A minibinder against a bacterial peptidyl-prolyl cis-trans isomerase

A valine on one of the target's strands, touched by two binder helices at once, marked this site on a peptidyl-prolyl cis-trans isomerase from Gammaproteobacteria. The binder was an 85-residue helical protein. All structures and effects described here are computed predictions, plausible but never verified by measurement.

Target: MSGELSCVHEQARVYAHMTLMLDDGSVADSSRANGKPALIELGNESVSAALEQQLLGMKVGDKKTFKLAANDAFGESNPNLIQFMDIQNFPQDIDVSEGAVLAFEQPSGEPMPGIIREVQGHSVKVDFNHPLAGHTVTFEIEVLSIDNPPQTH

Starting binder: QWRLRRSEAEQYVQEFLRKLKKIEGLSKAIFRRFIRKAAVAFYKFLLEHSKEKDEKKKEKLRQEFYKKLEKLLEEVKEEVKEENQ

This is the structural model for those sequences.
């Protein structure tokens, strides 16, 4: 099938411009804003299976717009990832107000950002969900180049 | 359980937040949108930085993140200017 060359295969490394939009019309992230393409790696679980399925078969120069529900994008918001911490546990030189984004460390040692959602008295509500969890996300993707792995047979 | 981790990148996010709050005419809607954008950028930075072992590439990731925050501040200023016209 000679017409299938130069398209995104499984385990490809894809360089693309990618814009993420939410249902309220806002842009959550865009590679175009910094003038540098995004690298998307297939086959190593760095992106959702639904996103990978959308990329398979795309060719250099292809532009595609598609919408993924939260479960297929960045996940549903998980209430177990919302924690309440005593404000006395925060250094005094840190702004612990709504919208602050801080780095935390899990017991396993993995870094995890948390967003301060609310401060009530001495209780700080910290949200450890991905910032886009719970959102339907519209992806606009333009493929710039494709690095497929060598075929082994 | 969860422990706050201090880092240079976090200090830049704190500075971004401080500068954002000083912008005159900043609506809550614009504030929350840009906090979300900064959080997305920080999340991506932390993930990439934690997987990288080469110190030169780690420094490049930090510098790219700092530049992203600076660009976000410029975008905020432009949106506030347009909204107030």

The binder's N-terminal loop ran alongside target A103 to E105, while helices 1 and 2 met over that valine, V101. Each variant added one binder mutation to the running best, initially the starting design.

(1) If I had to sum up the prediction for L4->E in a word, it would be worse, and by a wide margin. This loop leucine had rested against target P91, I94, L102 and F104. Glutamate reached F90 but lost L102, and probably paid heavily for bringing a charge into nonpolar surroundings.

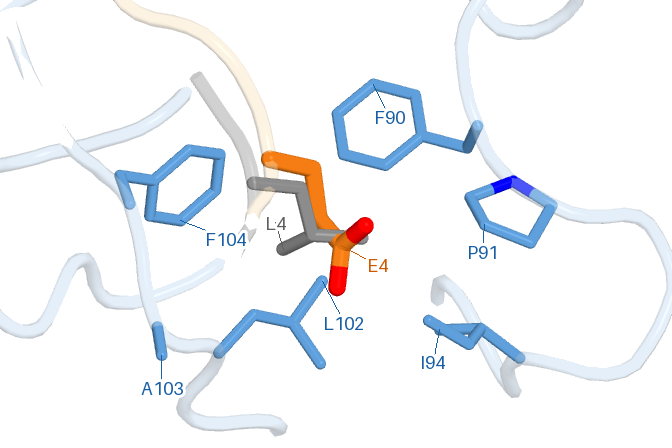
L4->E beside target P91, I94, L102 and F104, with the old side chain gray, the new one orange and target residues blue. Only one of the repeated predictions is pictured each time, with dashes for its possible hydrogen bonds; the text goes by what most predictions agree on, which may be fewer bonds.

(2) K71->R was worth a look, because it left predicted binding about where it was. The helix 3 lysine had only grazed target A33 and N34. Arginine hydrogen-bonded to N34, but such a peripheral bond may offer little over contact with water.

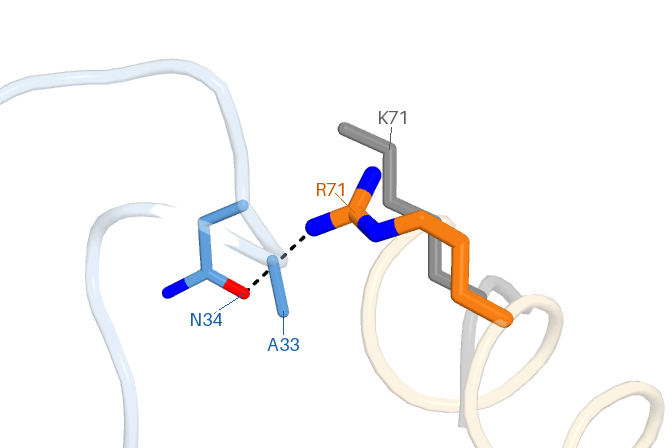
K71->R near target A33 and N34.

(3) Introduced into the running best, E75->K produced no net change in predicted binding. Both side chains merely brushed target A33 from helix 3, which probably explains why reversing the charge mattered so little.

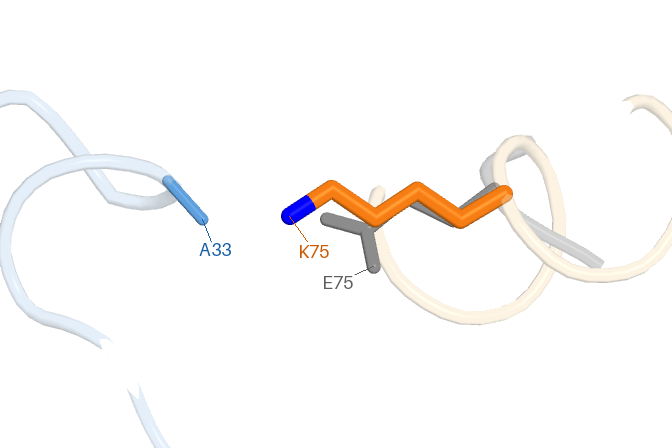
E75->K near target A33.

(4) Introduced into this binder, R6->G was neutral for predicted binding. The loop arginine had lain against target P91 and I94 and formed a salt bridge with D93. Glycine gave these up but made a backbone hydrogen bond with target A103, which may have compensated.

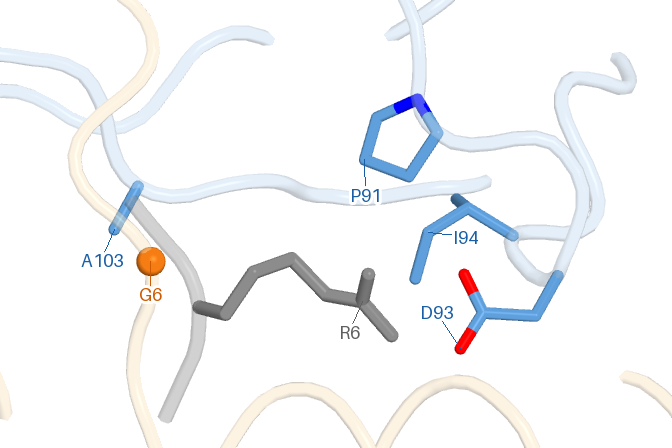
R6->G with target P91, D93, I94 and A103.

(5) In a word, the prediction for K37->Y was worse, and greatly so. The helix 2 lysine had hardly touched target V27 and A28, whereas tyrosine settled against S26 and V27. Elsewhere, binder V13, L17 and R33 lost contact with target V101, D95 and S26, respectively. The ring's own contacts did not explain so large a loss.

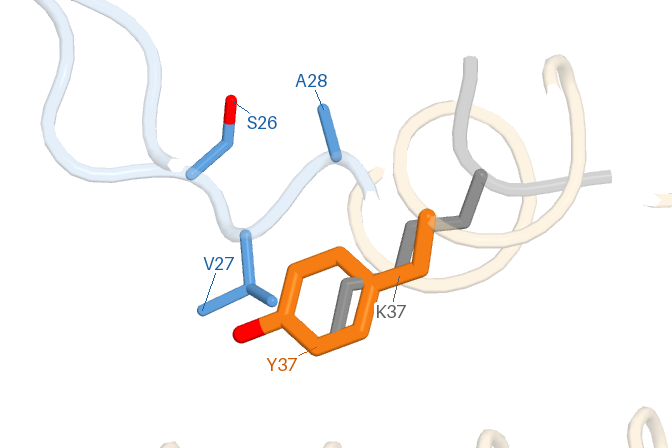
K37->Y beside target S26, V27 and A28.

(6) R3->K deserved a look, because it improved predicted binding. Both residues held the loop to target E105 through a backbone-to-backbone hydrogen bond, and both were positively charged, so the contacts left the gain unexplained. K3 was carried forward in the new running best.

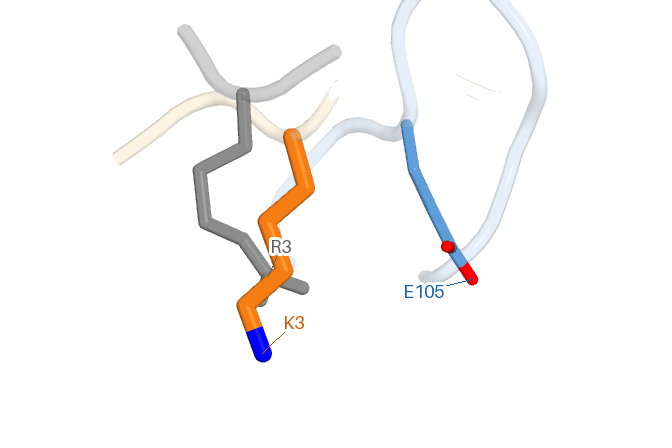
R3->K beside target E105.

(7) Introduced into the running best, R6->P produced a loss in predicted binding. Proline kept none of arginine's contacts with target P91, D93 and I94, and neighboring binder R5 lost its packing against target A103 and P111. Since glycine had been tolerated, the likelier trouble was proline's rigid backbone, which also lacks an amide hydrogen to donate.

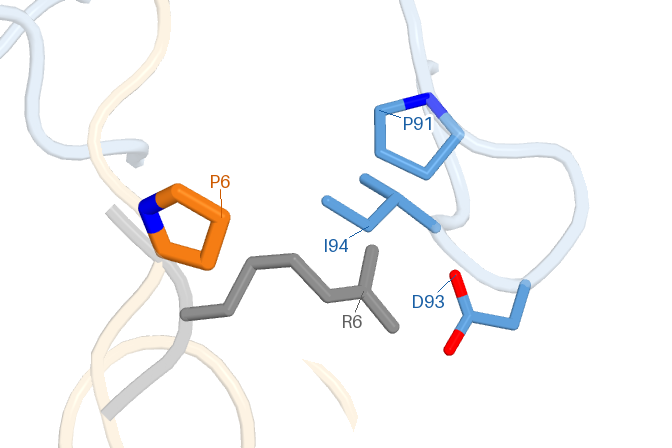
R6->P near target P91, D93 and I94.

(8) Introduced into this binder, L46->R was a major setback for predicted binding. The helix 2 leucine had sat against target P111 and P113, and with arginine the complex could not be modelled reliably. A long, charged side chain was presumably a poor match for those nonpolar rings.

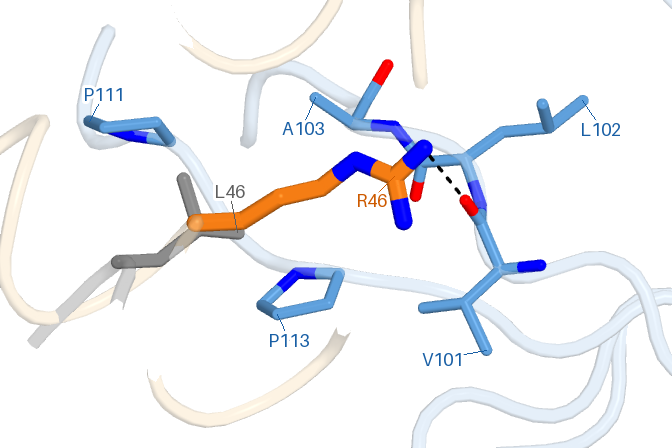
L46->R with target V101, A103, P111 and P113.

(9) My one-word summary of the prediction for K44->R would be worse. Either residue formed a salt bridge from helix 2 to target D29, but with arginine, binder A39 lost target V101 and binder R6 lost target P91. The bulkier charged group may have shifted how the binder sat.

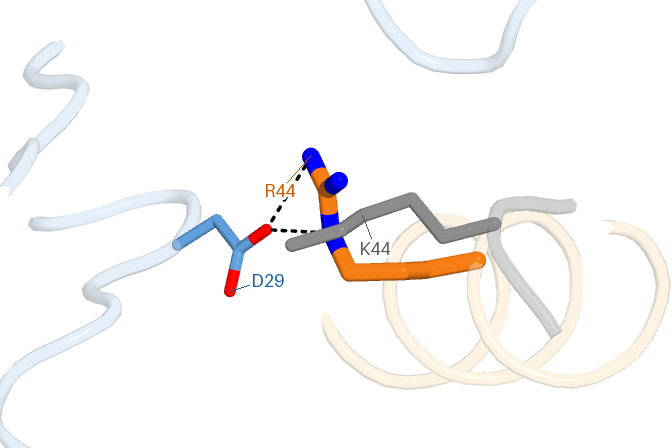
K44->R beside target D29.

(10) W2->F was worth examining, because it hardly moved predicted binding. In the running best, this loop tryptophan lay against target M85 and F104. Phenylalanine instead met Q83, Q106, M112 and F128, suggesting that this broad patch could accommodate either aromatic ring.

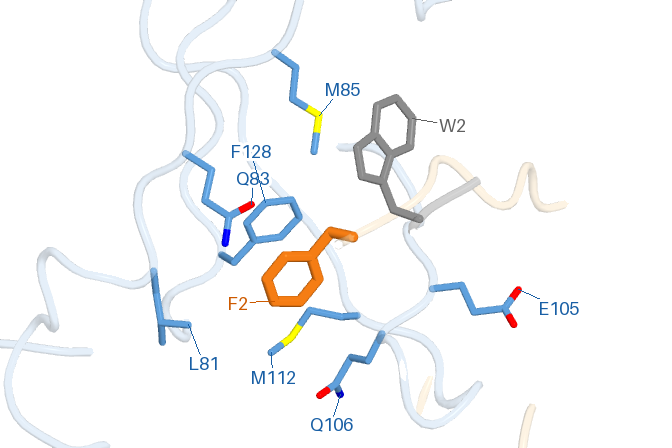
W2->F among target Q83, M85, Q106, M112 and F128.

(11) Introduced into the running best, A39->D produced a large loss in predicted binding. The helix 2 alanine had nestled among target V101, I115 and P131. Aspartate kept only P131, and binder V13 also lost target V101. This snug, nonpolar spot probably had neither room nor a partner for a carboxylate.

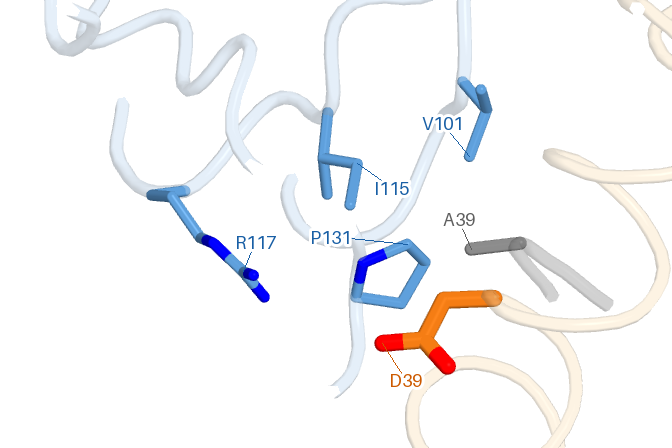
A39->D among target V101, I115 and P131.

(12) Introduced into this binder, R5->I was a neutral change for predicted binding. Isoleucine preserved the loop's backbone hydrogen bond with target A103 and its packing against A103, F104, E105 and P111. The position seemed to work through its backbone and side-chain carbons, with little need for charge.

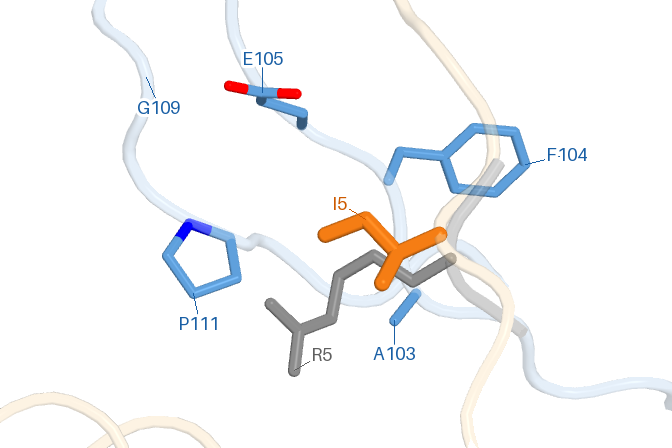
R5->I with target A103, F104, E105 and P111.

(13) Summed up in a word, the prediction for Y43->L was better. The helix 2 tyrosine had touched target P113, H130 and P131, and leucine kept P113 and H130. Nearby, binder F42 gained target L102 and binder L46 gained target A103. The smaller side chain may have let the helix settle, although those same contacts had appeared with the neutral R5->I. L43 joined K3 in the running best.

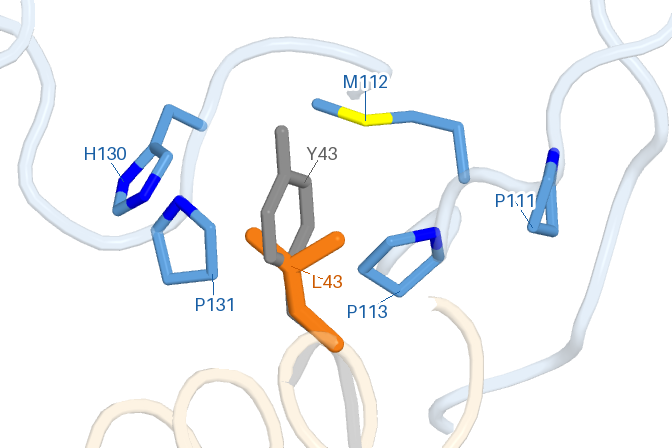
Y43->L beside target P113, H130 and P131.

(14) R6->V merited a look, because it impaired predicted binding. Valine only skimmed target I94, forfeiting arginine's packing and its salt bridge with D93. Taken with glycine and proline, this suggested that losing arginine was tolerable only if the loop could adjust, which a branched valine might hinder.

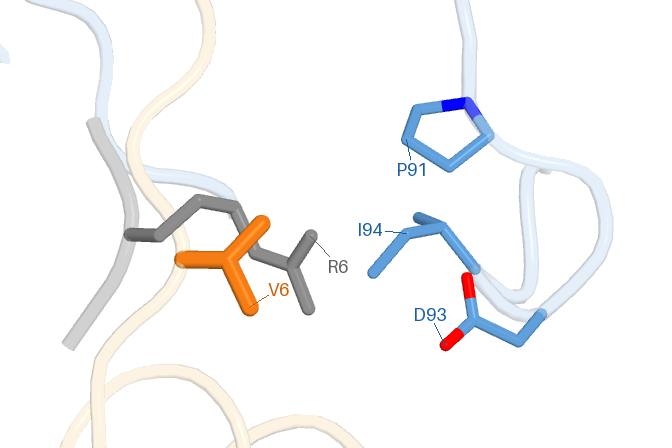
R6->V near target P91, D93 and I94.

(15) Introduced into the running best, K37->F produced no net change in predicted binding. Lysine by now hydrogen-bonded to the backbone of target V27, and phenylalanine traded that for packing against S26, V27 and A28. An aromatic ring was therefore tolerable. Tyrosine's earlier loss might have reflected its hydroxyl or the different binder it entered.

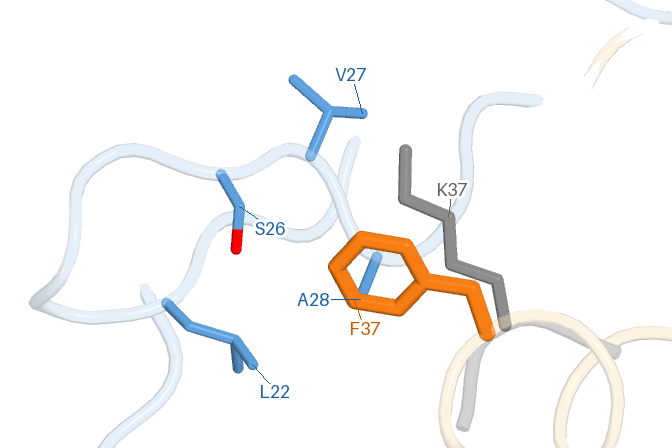
K37->F beside target S26, V27 and A28.

(16) Introduced into this binder, Q1->S made little difference to predicted binding. Both terminal residues made only glancing contact with target E105 and P107, so there was probably little to gain or lose.

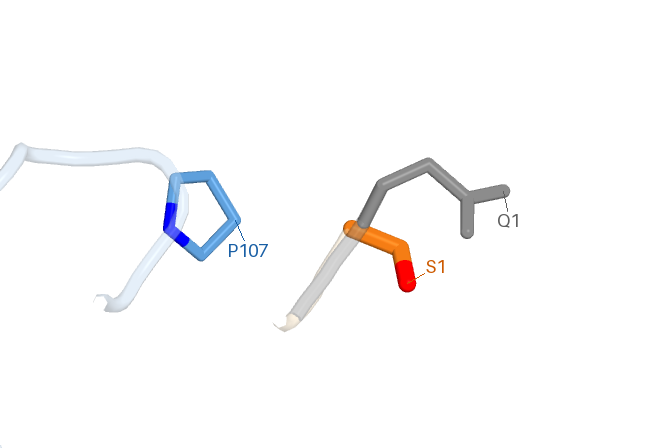
Q1->S near target P107.

(17) For R5->I, now tried alongside L43, my word for the prediction would be neutral. The backbone bond to target A103 and the packing against A103, F104, E105 and P111 again survived. Binder R36 gained target H135, while binder E10 came near the like-charged target D93, changes that may have offset each other.

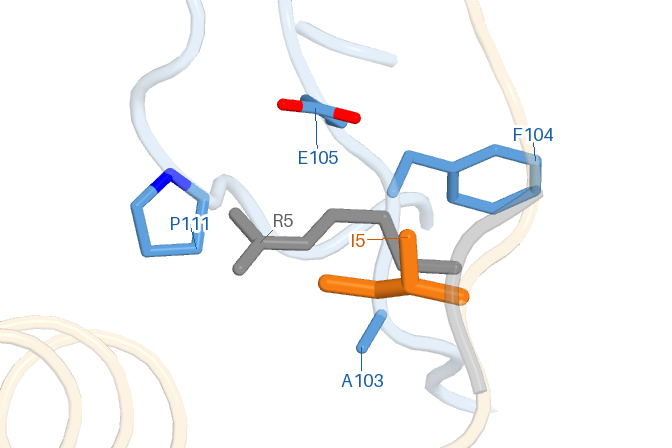
R5->I with target A103, F104, E105 and P111.

(18) F42->H was worth a look, because it left predicted binding essentially unchanged. Like phenylalanine, histidine lay against target V101, L102 and A103 from helix 2. A flat ring apparently sufficed, even a smaller and more polar one.

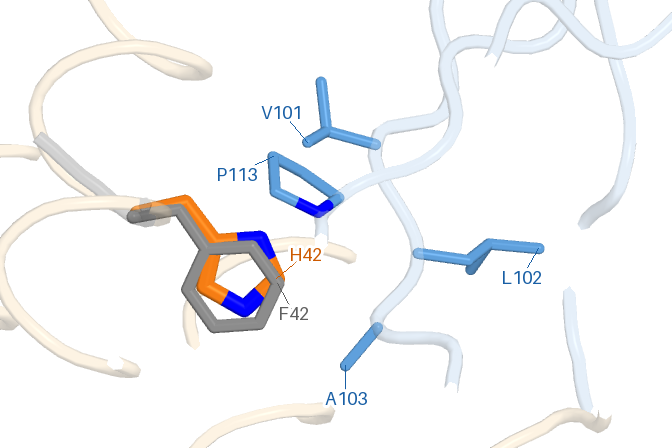
F42->H against target V101, L102 and A103.

The best design overall carried R3->K and Y43->L. Its predicted binding was far better than that of the starting design, and its interface was modelled with confidence.

Final binder: QWKLRRSEAEQYVQEFLRKLKKIEGLSKAIFRRFIRKAAVAFLKFLLEHSKEKDEKKKEKLRQEFYKKLEKLLEEVKEEVKEENQ

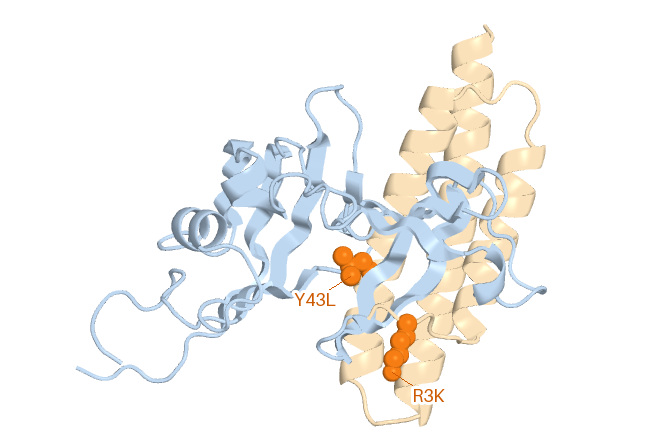
The final complex, with the target pale blue, the binder pale orange and the side chains that differ from the start shown as orange spheres.

For this target, the predictions favored a nonpolar core. That meant leucine at binder position 4 against target P91, L102 and F104, a small alanine at 39 among target V101, I115 and P131, and leucine at 46 on target P111 and P113. A charged replacement at any of these was very costly. Leucine was preferred to tyrosine at binder position 43, and either ring tried served at 2 and 42.

Around that core, the favored design paired the backbone of binder positions 3 and 5 with target E105 and A103. Lysine was preferred to arginine at binder position 3, and also at 44, opposite target D29. Binder position 6 accepted arginine or glycine, while 1, 5, 71 and 75 tolerated the replacements tried. The predictions argued against proline or valine at 6, tyrosine at 37 and, above all, charge on the nonpolar contacts at 4, 39 and 46.